Point mutations in a nanobody designed against a bacterial Smg homolog

The target was the Protein Smg homolog from bacteria: MYQRVMAIIGIISDYLADEIDLFEQEEEIVDDLVSLGFDFPEIETAFGWIANLSQGKELNLNLLDLEPESDFQRHFSFEERQLLSTEARSWLSKLRQMDIVDQVAVEDIFDQAMVLAGMNMIGLEDIKVIATMVIVVGRLDPTVRERFLDFLDNDQEIVFH

The starting nanobody, numbered sequentially along its chain, was: EVQLVESGGGLVQPGGSLRLSCAASGRTDGTYSMGWYRQAPGKGRELVAGIKVIGGRTGYADSVKGRFTISRDNAKNTLYLQMNSLRPEDTAVYYCAFAGRFVLGFDVDDIDYWGQGTLVTVSS

Structure prediction before any mutation:
């Protein structure tokens, strides 16, 4: 389930790269995914996750009001270490260290990754897709979106157009 | 199960052109990522050009940008590589490749289906 849901999210991110409005073209996107052989429950799961990217953020912040301190070392909790590969953790730390995204964005990427993971390991390519969706769909600052997308283009050997 | 058969390789002078074809047969549903790879003597296989089935997005290695064009004919289930302005360093065995079902990547480990290869020699 996880691997095929992640593939669906990856394909949807390609539509975003073509500047396609996911909301207006949902039926066409669903038809394309069905033609590739994806099941409706998998497609619903992927779109459900995408739909919650902006909405669930406010609820998560309210639940986290009890955190005692804000410290970068907290982001490598036991749960994060178990579910993110070494490569995925390093890449996400690089985003913070190079100031590509701020602390709030990194926390959101982690939170949304945990929603998808269940008991599955999140690898490097998966965390890149998750981060892209959070930054582009989460409706963050357009300047952050441009900076992030420029970083991704420079981080890849081959860019698809 | 997918089978891939390349054709169109051969000997060509520098500056010349060749068009490679890859005929695919068998079950190709669920294949999203397709590409051309090449392997020069003593080197590993490298991605030359890739195409994504939906949207037709393409990507190229820097060494071939502007000279090579990948394309696909859905009706004939055929993948093409148009190679223009060929150079001696383009000499290699060229492979058609399809990623596994529901696999989006273009790393060699993502590829489940390889053709047998077609030799391209660029020499005066």
């Amino acid at each position: 389930m996880y691997q095929r849901v992640m593939a669906i999210i990856g394909i949807i991110s390609d539509y975003l790269a073509d500047e396609i409005d996911l909301f207006e073209q949902e039926e066409e996107i669903v038809d394309d995914l069905v033609s590739l052989g994806f099941d409706f429950p998998e497609i619903e799961t992927a779109f459900g996750w995408i739909a919650n990217l902006s909405q669930g953020k406010e609820l998560n912040l309210n639940l986290l009001d009890l955190e005692p301190e804000s410290d970068f070392q907290r982001h490598f909790s036991f749960e994060e270490r178990q579910l993110l590969s070494t490569e995925a953790r390093s890449w996400l730390s690089k985003l913070r260290q190079m100031d590509i995204v701020d602390q709030v964005a990194v926390e959101d990427i982690f939170d949304q990754a945990m929603v998808l993971a269940g008991m599955n390991m999140i690898g490097l390519e998966d965390i890149k897709v998750i981060a892209t969706m959070v930054i582009v769909v989460g409706r963050l600052d357009p300047t952050v979106r441009e900076r992030f997308l420029d970083f991704l283009d420079n981080d890849q050997e081959i860019v698809f157009h | 199960e997918v089978q891939l058969v390349e054709s169109g390789g051969g000997l060509v002078q520098p500056g010349g052109s060749l068009r490679l074809s890859c005929a695919a047969s068998g079950r190709t549903d669920g294949t999203y990522s397709m590409g051309w790879y090449r392997q020069a003597p003593g080197k590993g296989r490298e991605l030359v050009a890739g195409i994504k089935v939906i949207g037709g997005r393409t990507g190229y290695a820097d060494s071939v940008k502007g000279r090579f064009t990948i394309s696909r004919d859905n009706a004939k289930n055929t993948l093409y590589l148009q190679m223009n302005s060929l150079r001696p360093e383009d000499t290699a065995v060229y492979y058609c490749a399809f990623a596994g079902r529901f696999v989006l990547g273009f790393d060699v480990d993502d590829i489940d289906y390889w053709g047998q290869g077609t030799l391209v020699t660029v020499s005066s």

All structures and effects on binding were computed by a model rather than measured.

The first design changed R to Y at position 57, in CDR2, and scored far below the starting nanobody, which remained the template. R57 had formed salt bridges with target D14 and D18, rested against F160 and H161, and hydrogen-bonded to the F160 backbone. The variant could not be placed reliably on the target, possibly because neutral tyrosine cannot pair with the acidic residues as arginine does.

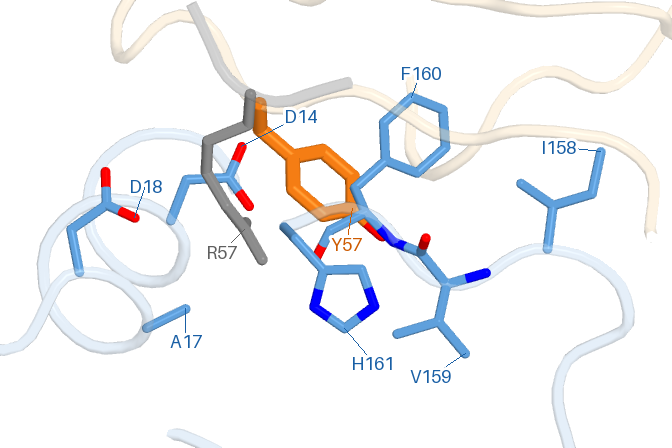
R to Y at position 57, overlaid on the template's pose, with the old side chain in gray, the new one in orange and target residues, including D14, D18, F160 and H161, in blue. Only one of the repeated predictions is pictured each time, with dashes for its possible hydrogen bonds; some don't hold up in repeat predictions, and the text doesn't count them.

Mutating K to F at position 52, also in CDR2, was expected to reduce affinity sharply. K52 had lain against target F160 and formed a salt bridge with D14. No dependable binding mode emerged for F52, whose ring might suit F160 but offers nothing to the charge on D14.

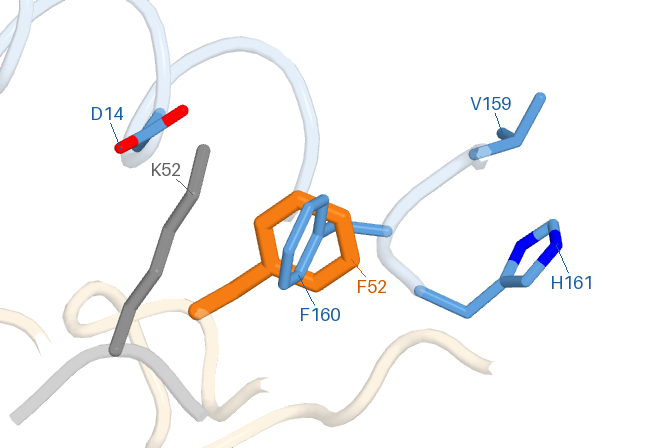
K to F at position 52, overlaid on the template's pose near target D14 and F160.

With F to S at position 102, in CDR3, the nanobody was far less likely to bind, by the model. F102 had packed against target R4, G37 and F38, whereas S102 hydrogen-bonded to D14 in a shifted pose. Binder R101 gained a hydrogen bond to target Q3 and a salt bridge with D126, but binder L104 left target A7 and G10, and binder D110 approached the similarly charged target E125. The new polar contacts apparently did not make up for the lost packing.

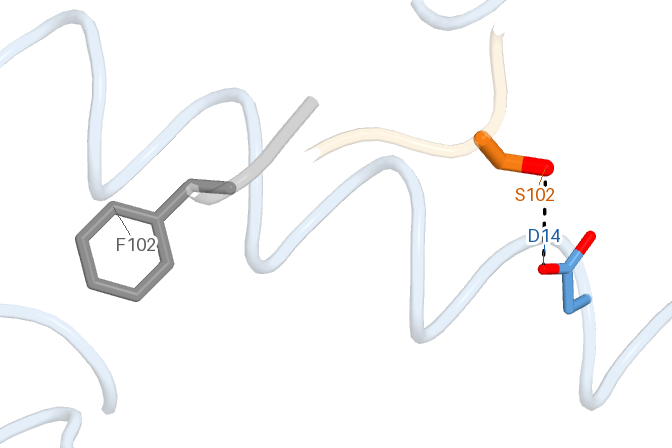
F to S at position 102 near target D14, with the template overlaid on the new pose.

In CDR1, G to P at position 30 was predicted to be strongly deleterious. The backbone of G30 had hydrogen-bonded to that of target L36, and the variant had no well-defined pose. Proline lacks an amide hydrogen and restricts the backbone, either of which could have disturbed this part of the loop.

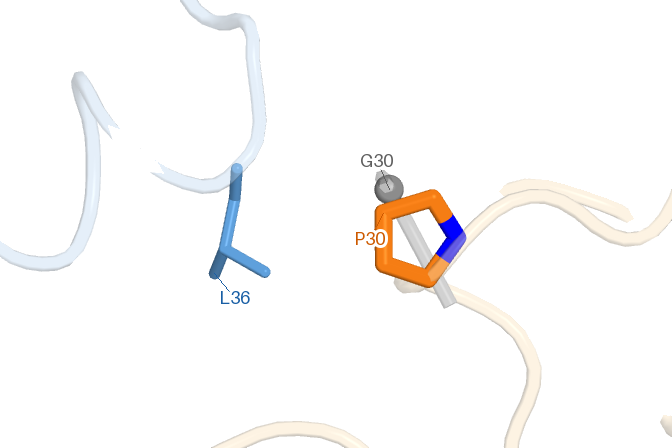
G to P at position 30, beside target L36.

A change of G to V at position 55, in CDR2, was expected to enhance affinity, and this design became the template. G55 had made no consistent contact, while V55 packed against target D14 and Y15. The small hydrophobic side chain probably filled unused space along the target helix. Binder I54 lost its packing against target Y15, as did binder R57 against target D18, and binder R101 no longer sat near the like charge of target R4.

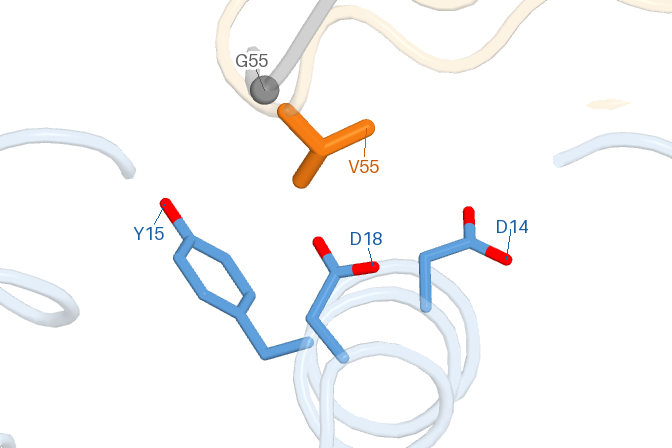
G to V at position 55, with target D14, Y15 and D18.

The design carrying F to V at position 102 scored far below the new template. No reliable complex was obtained to compare with the contacts of F102 at target R4, G37 and F38. Together with the serine result, this suggested that the site needed the reach or flat face of a ring, beyond hydrophobicity alone.

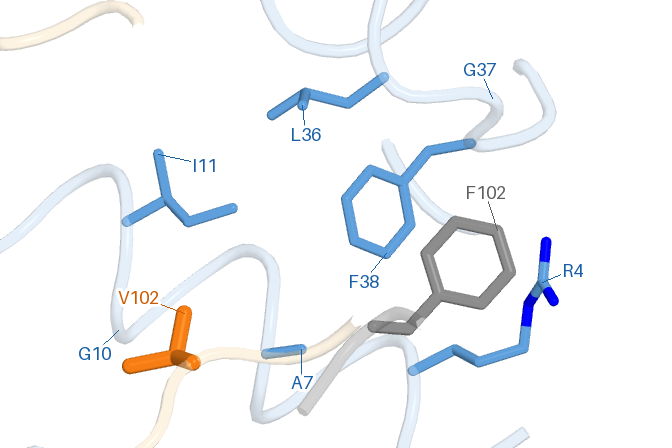
F to V at position 102, overlaid on the template's pose near target R4, G37 and F38.

Changing Y to R at position 32, in CDR1, was expected to give a much weaker binder. Y32 had packed against target I11 and hydrogen-bonded to D14. R32 kept the I11 contact, formed a salt bridge with D14 and bonded to the target G10 backbone. However, the pose shifted, breaking the hydrogen bonds from binder G30 and R57 to target L36 and F160, respectively, and separating binder F102 from target G37. An attractive local charge pair thus seemed to come at the expense of the wider fit.

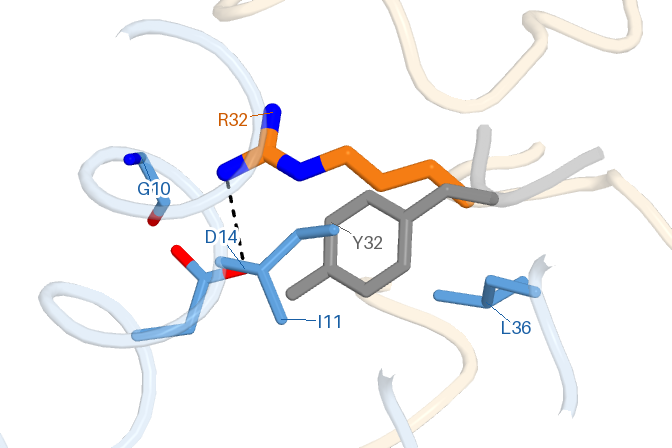
Y to R at position 32, with target G10, I11, D14 and L36.

The mutation G to D at position 50, in CDR2, made binding far less likely, by the model. G50 had only grazed target F160, and the placement of the variant was uncertain. A carboxylate may have been both crowded and poorly solvated beside that aromatic ring.

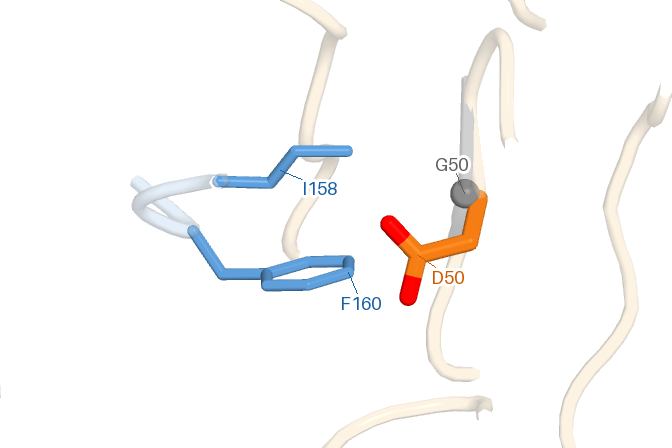
G to D at position 50, overlaid on the template's pose near target I158 and F160.

At the other end of CDR2, G to Q at position 59 was predicted to be highly deleterious. G59 had been in light contact with target I158, V159 and F160, and the model did not settle on a pose for Q59. Glycine plausibly left room for the target's C-terminal tail, where H161 shared a backbone hydrogen bond with binder T58.

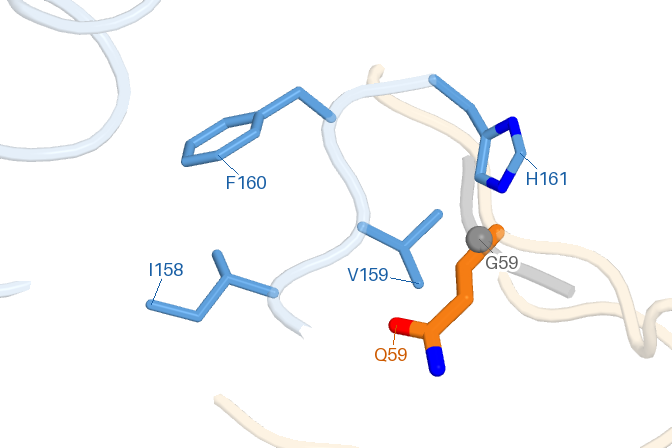
G to Q at position 59, alongside target I158 through H161.

Exchanging I to M at position 54, in CDR2, was predicted to be roughly neutral, and the template kept I54. Both side chains packed against target D32 and L36, so this site appeared to accept either a branched or a linear hydrophobic residue of similar size.

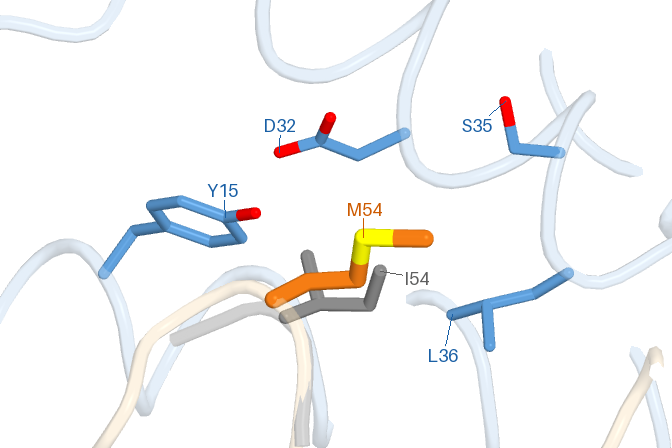
I to M at position 54, with target Y15, D32, S35 and L36.

The design with Y to F at position 32 was expected to be a far weaker binder than the template. It yielded no trustworthy pose. Phenylalanine retains the ring that had met target I11 but lacks the hydroxyl that had bonded to D14, which pointed to an important role for that hydrogen bond.

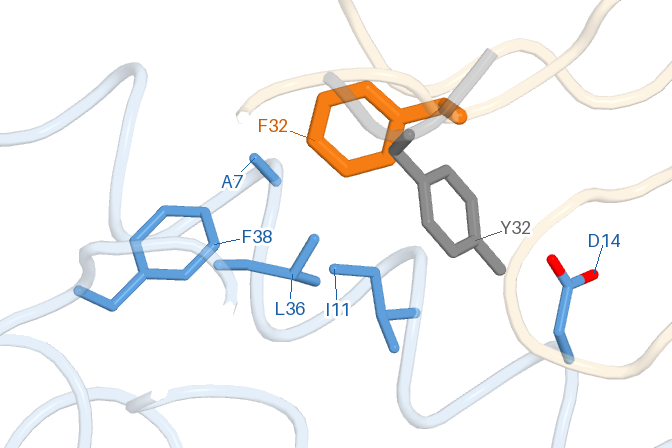
Y to F at position 32, with target A7, I11, D14, L36 and F38.

Mutating Y to S at position 32 gave a design that scored far below the template. Its binding mode was also unresolved. Serine has a hydroxyl but was probably too short to reach target D14 or cover I11. The three substitutions together implied that the position needed both the ring and the hydroxyl of tyrosine.

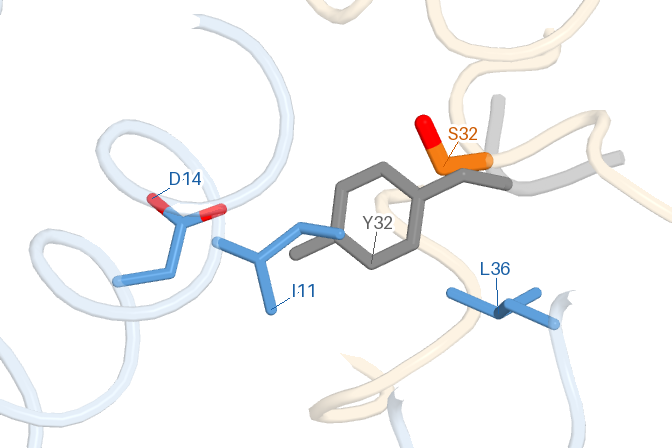
Y to S at position 32, with target I11, D14 and L36.

In CDR3, F to Y at position 102 was expected to reduce affinity, though less severely than serine or valine. Y102 preserved the packing against target R4 and F38 but lost that against G37. The ring presumably retained much of the fit, while the added hydroxyl may have been hard to accommodate near the target loop.

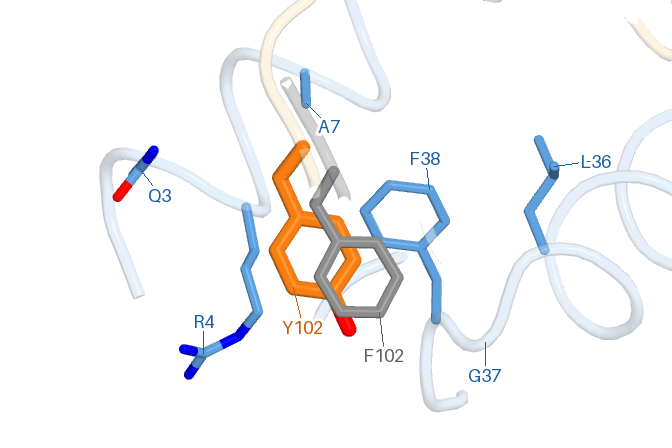
F to Y at position 102, near target R4, G37 and F38.

With R to I at position 57, the nanobody was much less likely to bind, by the model. In this template, R57 formed a salt bridge with target D18, packed against D14, F160 and H161, and bonded to the F160 backbone. The variant could not be positioned with confidence. As with tyrosine, an uncharged side chain seemed a poor substitute for a long, cationic hydrogen-bond donor.

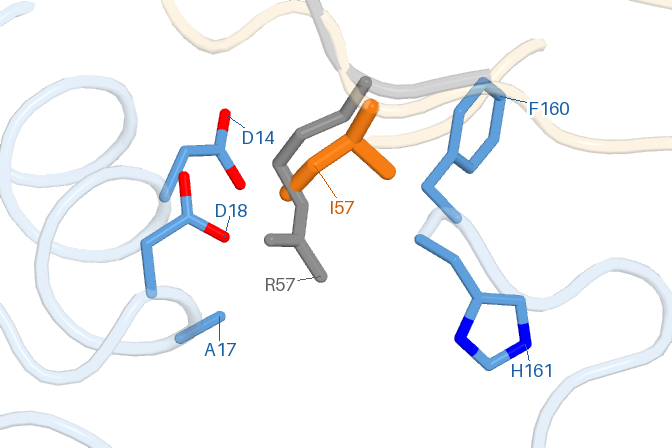
R to I at position 57, overlaid on the template's pose near target D14, D18, F160 and H161.

Changing L to Y at position 104, in CDR3, was predicted to be beneficial, and the mutation was carried forward. L104 had contacted target A7, G10 and I11. Y104 kept A7 and G10, gave up I11 and reached M6, E125 and V129, hydrogen-bonding to the backbones of E125 and D126 and to the D126 side chain. Bridging two target helices probably accounted for the gain. Elsewhere, binder Y32 gained packing against target L36, while binder G30 lost its bond to that residue. Binder R57 exchanged its contacts with target F160 for packing against A17 and a bond to the D14 backbone.

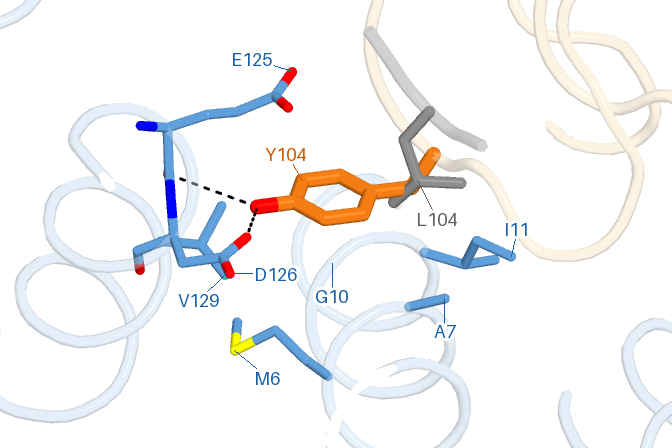
L to Y at position 104, with target M6, A7, G10, I11, E125, D126 and V129.

The best design combined G to V at position 55 with L to Y at position 104. It scored far above the starting nanobody and had a confidently predicted interface. Its sequence was: EVQLVESGGGLVQPGGSLRLSCAASGRTDGTYSMGWYRQAPGKGRELVAGIKVIVGRTGYADSVKGRFTISRDNAKNTLYLQMNSLRPEDTAVYYCAFAGRFVYGFDVDDIDYWGQGTLVTVSS

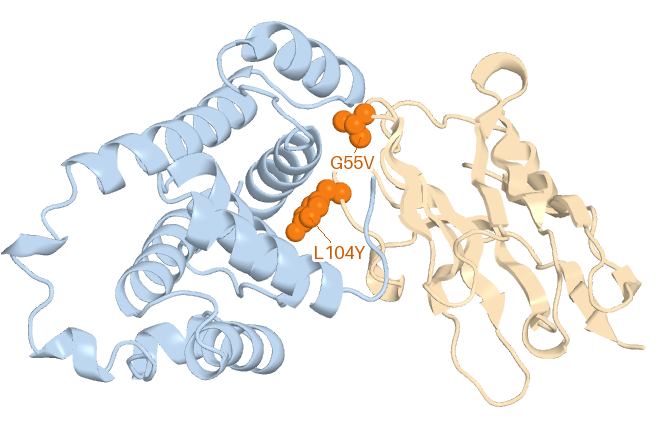
The final complex, with the target in pale blue, the binder in pale orange and the side chains of binder V55 and Y104 as orange spheres.

Overall, the predictions favored a binder that covered the target's N-terminal helix and held its C-terminal tail. Around target D14, they favored tyrosine at binder position 32, lysine at 52, a small hydrophobic residue such as valine at 55, and arginine at 57, although that arginine no longer formed salt bridges in the final complex. In CDR3, they preferred phenylalanine at 102 against target R4, G37 and F38, and tyrosine at 104 reaching target E125 and D126. Position 54 accepted isoleucine or methionine. Binder L47, T58 and F106 also contacted the tail but were not varied. The predictions argued against replacing the positive residues at 52 and 57 with bulky neutral ones, altering the aromatic side chains at 32 and 102, placing proline at 30, or introducing larger polar residues at glycines 50 and 59 beside the tail.